# Mutating a minibinder against phosphohistidine phosphatase SixA

Our target is phosphohistidine phosphatase SixA, from Cyanobacteriota.

Target sequence: MTDAAGPACSLLLLRHGIAEERGGLRPDPERSLTEAGRRRTRKVCRRLRRLGLVCDSLLASPLLRAHQTAEIAVREGLAPELRPCDALRPGSDPWPLLLALITALRPGSPMRIGLVGHEPDLSGLAARLLGAPPGAIDLRKAGVILLALTPLPGGASPAGPAGVESCARASLQALVPPRILLP

Starting binder: MLEEWQRYSNEFWERGGYRDPEREREFLRDQYNFYKEWYRRQGVDYEDYKREYPHWGNFEYYRRYQDRDRY

In silico complex, binder last:
Amino acid sequence: MTDAAGPACSLLLLRHGIAEERGGLRPDPERSLTEAGRRRTRKVCRRLRRLGLVCDSLLASPLLRAHQTAEIAVREGLAPELRPCDALRPGSDPWPLLLALITALRPGSPMRIGLVGHEPDLSGLAARLLGAPPGAIDLRKAGVILLALTPLPGGASPAGPAGVESCARASLQALVPPRILLP
Amino acid sequence: MLEEWQRYSNEFWERGGYRDPEREREFLRDQYNFYKEWYRRQGVDYEDYKREYPHWGNFEYYRRYQDRDRY
Repeated sequence: MTDAAGPACSLLLLRHGIAEERGGLRPDPERSLTEAGRRRTRKVCRRLRRLGLVCDSLLASPLLRAHQTAEIAVREGLAPELRPCDALRPGSDPWPLLLALITALRPGSPMRIGLVGHEPDLSGLAARLLGAPPGAIDLRKAGVILLALTPLPGGASPAGPAGVESCARASLQALVPPRILLP
Repeated sequence: MLEEWQRYSNEFWERGGYRDPEREREFLRDQYNFYKEWYRRQGVDYEDYKREYPHWGNFEYYRRYQDRDRY
């Protein structure tokens, strides 16, 4: 938690909690959190709230386990509401969404955006923002990546191939497995 | 463009479209066309983009959907 001059914007990436095994009677998108997964997720979200990491908005993959994780986050006060977001689904491309979110940030208006999703998408997104190769970051179920974001001047859309690589400057503030959050 | 895609895709999931293989195939075709056009407007050739980021927007990587555990 920082009260530095000049408000900061940040991105909180939360991997969905522990879910039922594959191969059951339900389609994969409908696999739900296990009871143990719900308990662990609840404790993680409560701890994040106590640390002051409340999100102003929360977007979640439409897959049930991610939606349930986001529902728990809202119930525990980590965010005021959740919105479904296909860009966070496995097999989607989250980058256009991220650019839109970053472009909407205002330097004088601090904002924390929470994203609930899956691996390898969330760690890959963080790695791309940090200029690291894919696979550089390991994110556990119910684990968290916290990034500070500084939007680039101009506010114009990035141009050219891979020009989107310069949409914002990011720094890693935390990579936290749930074990550390659960004393 | 992005907002319209988000509404369309969110509705597909809300209605359980993934339960119907033909609906899912159509959705994935629409997804491909959307990302191709989005990147074209940014001056990015989508086939070049897919070579750099083969896992995003790629149904084959996620057709046998799995959550990967990592330590």

Every structure and binding change here is a computer prediction, with nothing measured in the lab.

## 1. D69K/R70M

We begin with D69K/R70M, which is predicted to bind about as well as the starting design. Both loop residues originally just graze the target. K69 now forms a salt bridge with target E21, while M70 finds no lasting partner. The new charge pair brings no net benefit, so we keep the start.

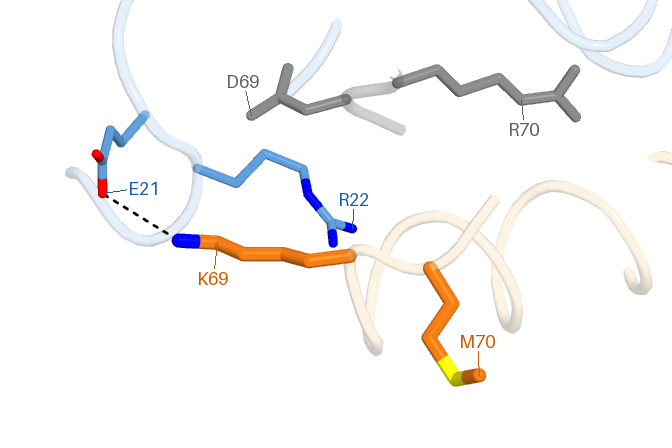
D69K/R70M near target E21 and R22, with the old binder laid onto the new pose; old side chains are gray, new ones orange and target residues blue. Throughout, dashed lines are the polar contacts of just the one model drawn; the text follows the consensus of the predictions, so the two can differ.

## 2. Y39F/Y71E

Y39F/Y71E versus the best design so far: equivalent predicted binding. In helix 2, removing the hydroxyl of Y39 costs a hydrogen bond to target D93, and its packing against target P96 goes too. The last residue shifts from target R140 to K141. These changes appear tolerable, but neither is kept.

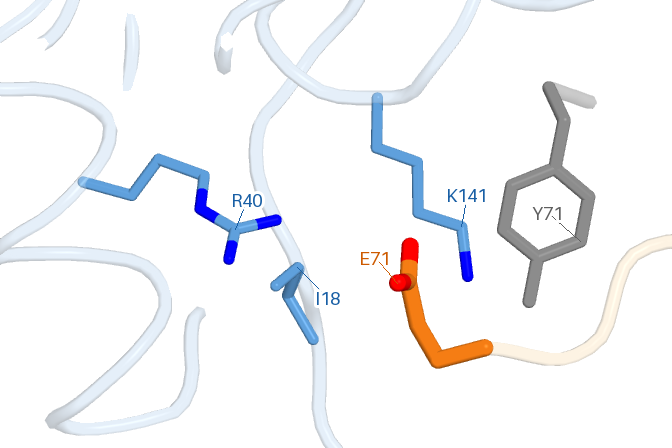
Y71E near target I18, R40 and K141, with the old binder laid onto the new pose.

## 3. E14R/R23K

E14R/R23K is a keeper, predicted to bind better. In helix 1, E14 only brushes target P84, and R14 has no stable contact. Position 23, in helix 2, has none before or after. The contacts don't explain this gain, but both mutations go forward.

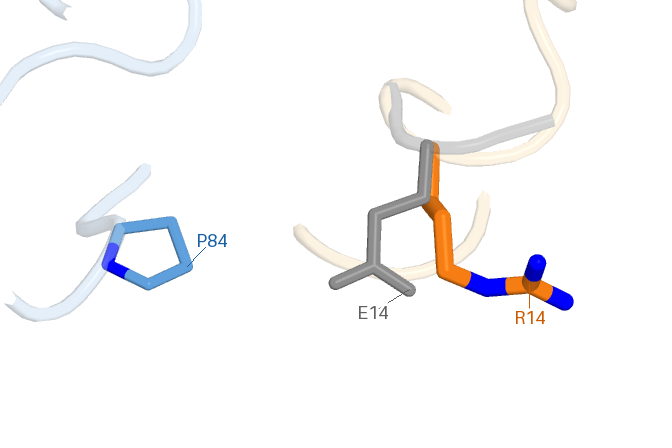
E14R beside target P84.

## 4. N10D/Y35F/D69E

Introducing N10D/Y35F/D69E decreases predicted affinity. In helix 2, F35 still lies against target D93 and P96, but lacks the hydroxyl that bonded to S92 and the D93 backbone. Binder N10 and W13 also lose their hydrogen bonds to target D86, while E69 stays peripheral. The lost bonds are plausible causes, though we can't separate them. We discard this mutant.

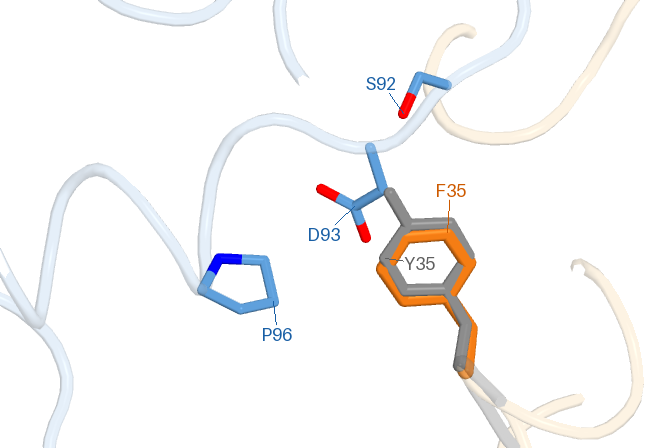
Y35F with target S92, D93 and P96.

## 5. V44Y/W56Y

V44Y/W56Y is predicted to underperform the best design so far. The binder's W56 spreads from a loop across target D93 to W95, D121, G124, L125 and R128. The smaller tyrosine keeps the packing at D93 and P94 and hydrogen-bonds to the backbone of D121 and L125. Loop position 44, now bulkier, moves from target G160 to P161. Either mutation could be responsible, and neither is kept.

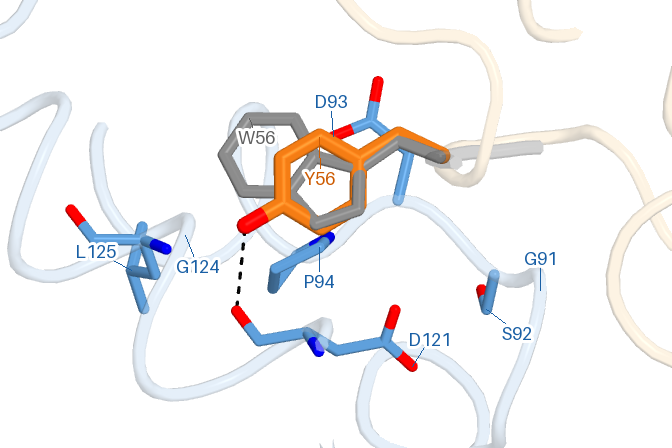
W56Y among target G91 to P94, D121, G124 and L125.

## 6. Y39I/V44F

Y39I/V44F loses a great deal of predicted affinity, and we drop it. Beforehand, Y39 hydrogen-bonds to target D93 and V44 rests against target G160. The mutant cannot be placed reliably on the target, so we have no new contacts to read. Since F39 was tolerated, losing the ring at 39 or adding bulk at 44 seems likelier to matter than the hydroxyl alone.

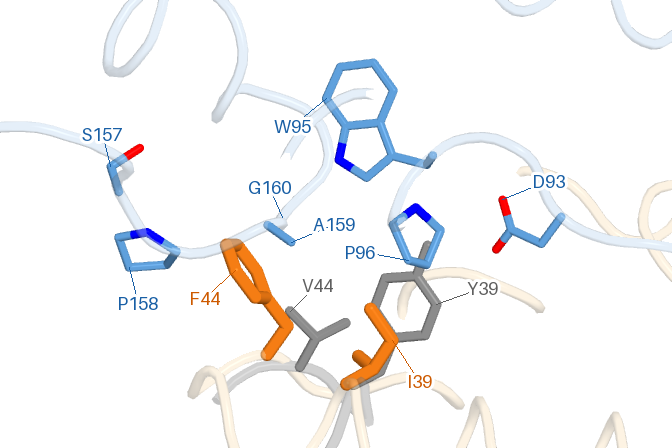
Y39I/V44F laid onto the earlier design's pose, near target D93, W95, P96 and S157 to G160.

## 7. K36R/E47D

With K36R/E47D, predicted binding is about level with the best design so far. These swaps in helices 2 and 3 preserve charge, and neither position engages the target before or after. Binder S9 loses a hydrogen bond to target D86 at no evident cost. We carry neither forward.

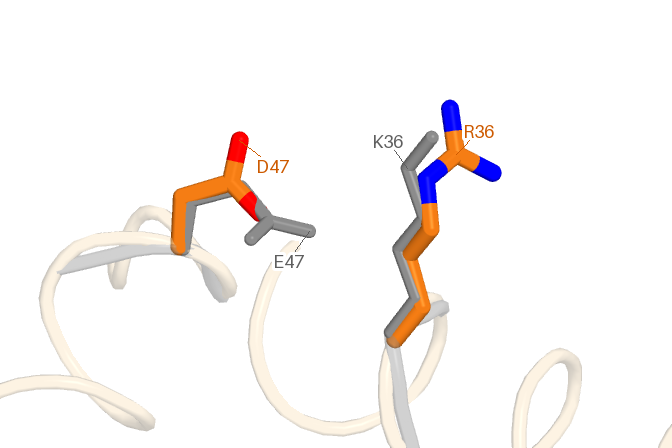
K36R/E47D, with no target residue close enough to draw.

## 8. N10Q/D69N

N10Q/D69N versus the best design so far: much the same predicted binding, so we keep neither. In helix 1, the longer Q10 trades a hydrogen bond to the target's D86 backbone for packing against P84, and N69 makes no lasting contact. Binder W13 again loses its bond to target D86. Those bonds seem dispensable here, which turns suspicion in mutant 4 toward Y35F or the added negative charge of D10.

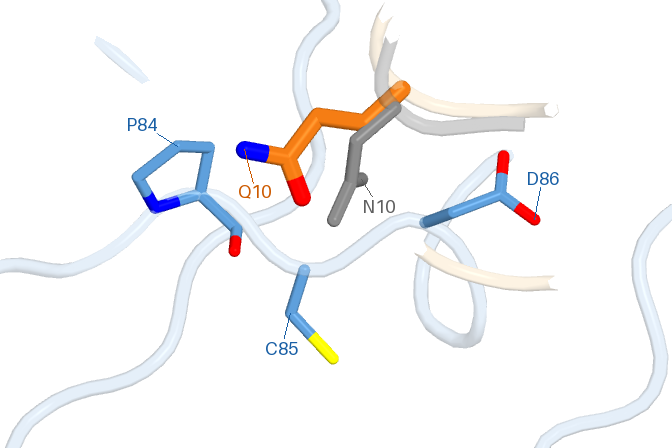
N10Q beside target P84, C85 and D86.

## 9. Q6L/W56Y/Q66D

Q6L/W56Y/Q66D is predicted to bind better, and all three mutations stay. In helix 1, a glutamine that hardly reached the target becomes a leucine nestled against target C85, D86 and A87. In the binder's tail, D66 turns glancing contacts into a salt bridge with target R65, and neighboring D67 pairs with target R22.

Y56 covers less than the tryptophan did, packing only against target D93 and P94. Nonpolar packing and matched charges plausibly supply the gain, though no mutation is tested alone. Notice that W56Y also appeared in mutant 5, which makes V44Y the stronger suspect there.

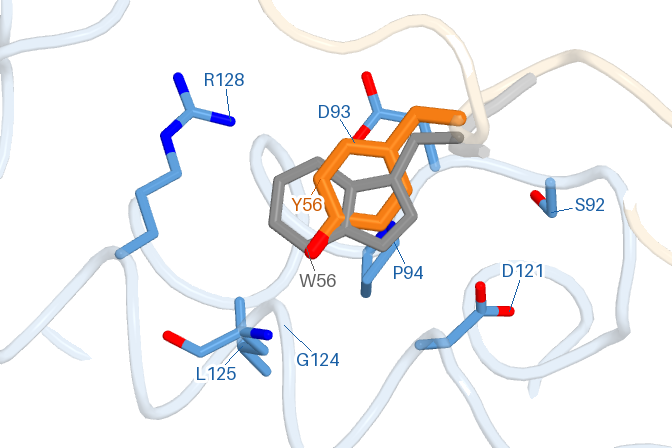
W56Y among target S92 to P94, D121, G124, L125 and R128.

## 10. Y35L/D67E/D69Y

Introducing Y35L/D67E/D69Y lowers predicted affinity, so we set it aside. L35 still touches target D93 but gives up the tyrosine's hydrogen bonds and its packing on target P96. In the tail, E67 and Y69 lose the salt bridges to target R22 and R15, and D66 lets go of target R65. Both regions may contribute, and E67 hints that keeping a charge need not keep its pairing.

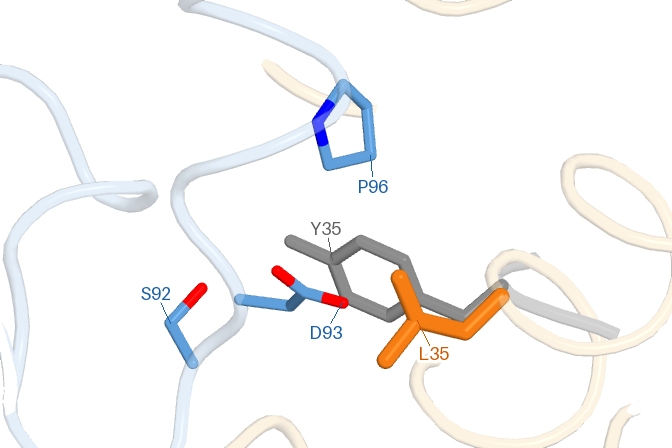
Y35L with target S92, D93 and P96.

## 11. F27Y/N58D/Y71R

F27Y/N58D/Y71R falls far behind the best design so far in predicted binding and is rejected. In helix 2, Y27 keeps its packing against target R89 and adds hydrogen bonds to D86 and R89. Loop position 58 still skims target G91, while R71 loses the tyrosine's faint contacts. Binder L6 and D69 lose some packing, but the contacts hardly account for so large a fall. Extra hydrogen bonds are no guarantee.

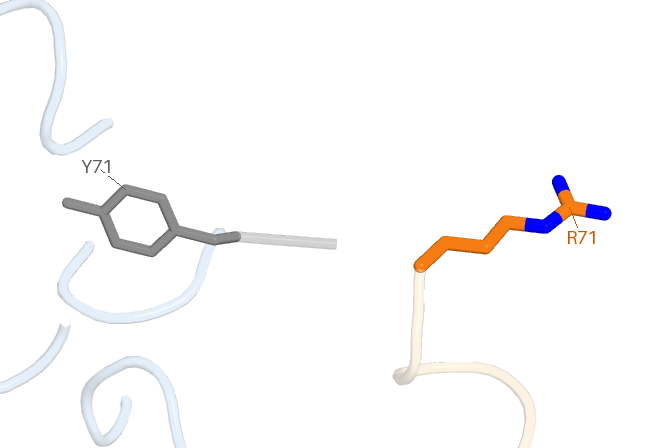
Y71R, with the old binder laid onto the new pose and no target residue close enough to draw.

## 12. Y39R/Q42F/V44W

Y39R/Q42F/V44W loses predicted affinity heavily, and we drop it. Y39 had bonded to target D93, Q42 sat lightly by target P158 and A159, and V44 had no lasting contact. No trustworthy complex emerges for the mutant. As in mutant 6, we have removed the ring at 39 and enlarged 44, perhaps disrupting the end of helix 2.

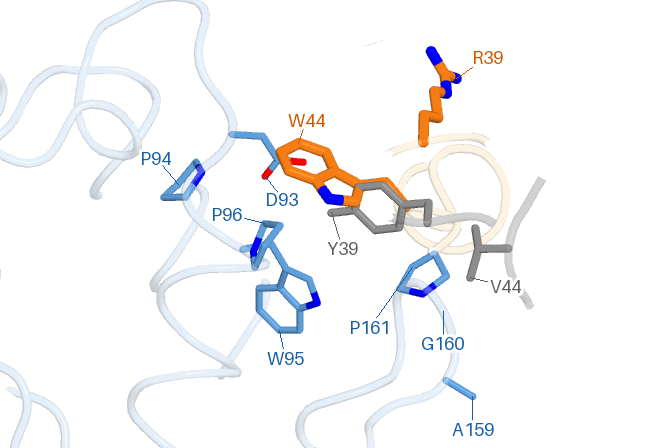
Y39R/V44W laid onto the earlier design's pose, near target D93 to P96 and A159 to P161.

## 13. R19V/E52S/F59Y

Predicted binding for R19V/E52S/F59Y is about equal to that of the best design so far, which stands. V19 loses a salt bridge from its loop to target E30, and S52 just brushes target P161. In helix 4, Y59 still packs against target P90 and adds a hydrogen bond to D28. Loss and gain may cancel, or both may be minor.

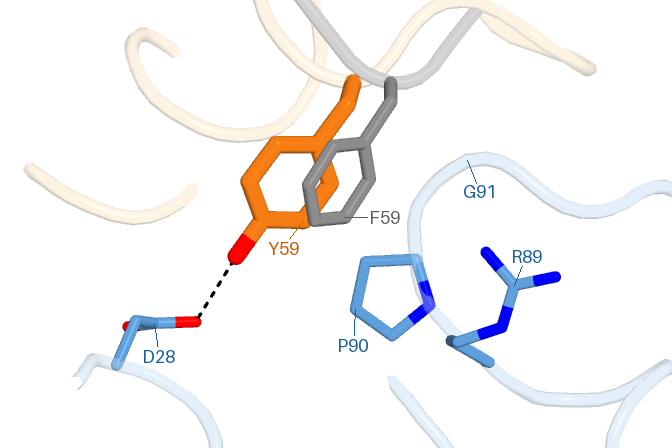
F59Y near target D28, R89, P90 and G91.

## 14. L2Y/Y71N

L2Y/Y71N versus the best design so far: weaker predicted binding, so neither stays. Y2 extends the leucine's contact with target P96 to L97 and A100, and N71 makes backbone hydrogen bonds with target R40 and R140. But binder L6 leaves target C85 and A87. The larger ring may shift helix 1, trading away more useful packing.

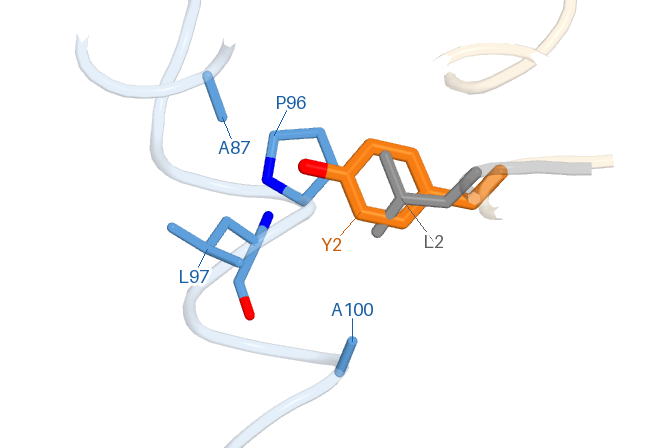
L2Y with target A87, P96, L97 and A100.

## 15. N58Y/Y61K

N58Y/Y61K is one to drop, predicted to bind far worse. Position 58 only skims target G91 either way, and K61 in helix 4 loses a faint contact with target P120. The larger losses lie elsewhere: binder Y53, Y62 and D67 give up interactions with target R128, P90 and R22, respectively. The mutated positions may help hold their neighbors in place.

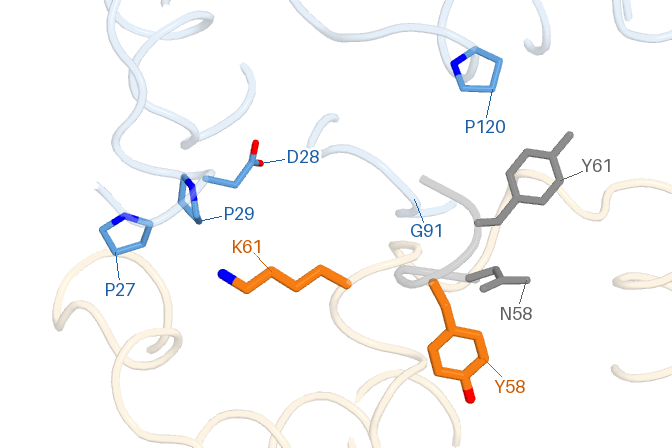
N58Y/Y61K near target P27 to P29, G91 and P120.

## 16. S9T/D66E/Y71K

Introducing S9T/D66E/Y71K sharply decreases predicted affinity, and we keep none of it. E66 pairs with target R31 as well as R65, while K71 remains marginal. In helix 1, however, T9 loses the serine's hydrogen bond to target D86, and binder N10 and L6 lose contacts along target C85 to A87. That bond alone was expendable in mutant 7, so the branched threonine may unsettle the helix more broadly.

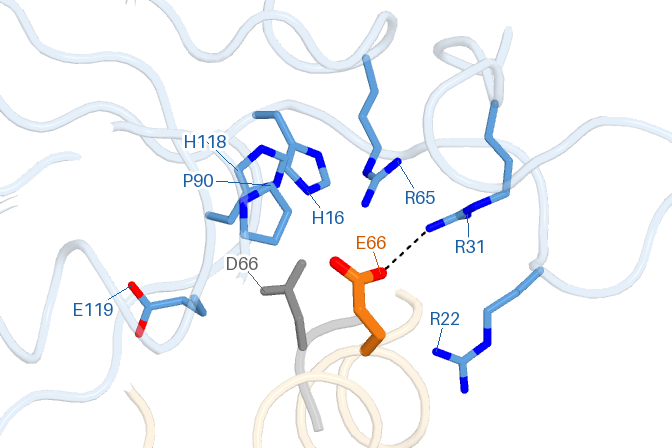
D66E among target H16, R22, R31, R65, P90, H118 and E119.

## 17. Y18N/V44Y/Y56N

Y18N/V44Y/Y56N is predicted to underperform the best design so far by a wide margin and is discarded. Beforehand, Y18 lies against target P27, P29 and E30, hydrogen-bonding to E30, and Y56 covers target D93 and P94. Small, polar asparagines probably cannot replace these loop rings, and position 44 is bulky again. With no dependable model of the complex, we can't divide the blame.

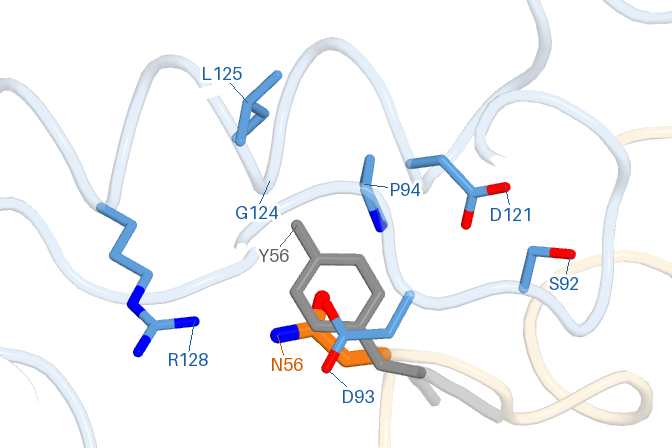
Y56N near target S92 to P94, D121, G124, L125 and R128.

## What SixA asks of a binder

The best design overall is mutant 9, carrying Q6L/E14R/R23K/W56Y/Q66D. It is predicted to bind far better than the start, with a confidently modelled interface.

Final binder: MLEEWLRYSNEFWRRGGYRDPEKEREFLRDQYNFYKEWYRRQGVDYEDYKREYPHYGNFEYYRRYDDRDRY

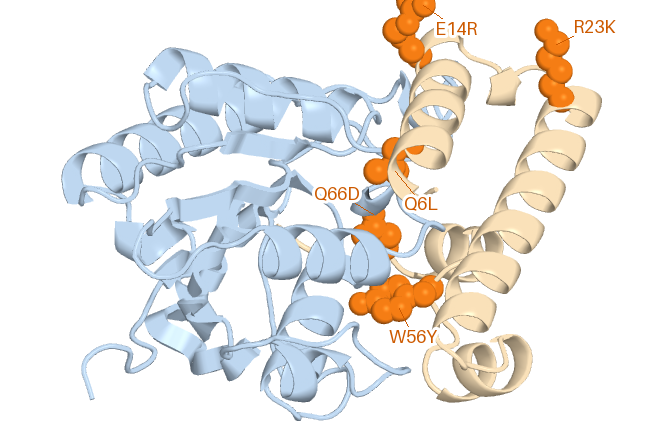
The final complex, with the target pale blue, the binder pale orange and side chains that differ from the start as orange spheres.

The predictions favor aromatic residues along the target's R89 to P96 stretch, supplied by binder F27, Y35, W38, Y39, Y56, F59 and Y62. Position 35 seems to want tyrosine's ring and hydroxyl, while 39 tolerates phenylalanine, 59 tyrosine, and 56 either tryptophan or tyrosine. Binder W13 and Y18 cover the patch around target P29, and Y49 and Y53 hydrogen-bond to target R128, though W13, Y49 and Y53 are never mutated.

They also favor leucines at binder positions 2 and 6 and a small serine at 9, seating helix 1 against target P96 and C85 to A87. In the tail, aspartates at 66 and 67 suit target R65 and R22. Binder R14 and K23 help as a pair, for reasons the contacts don't reveal.

The predictions argue against aromatic bulk at binder position 44, removing the rings at 18, 35, 39, 56 or 61, replacing N58, and putting a positive charge at 71. All these warnings come from combined mutations, so hold each loosely. Above all, a new hydrogen bond or salt bridge counts for little in these models when the surrounding packing slips.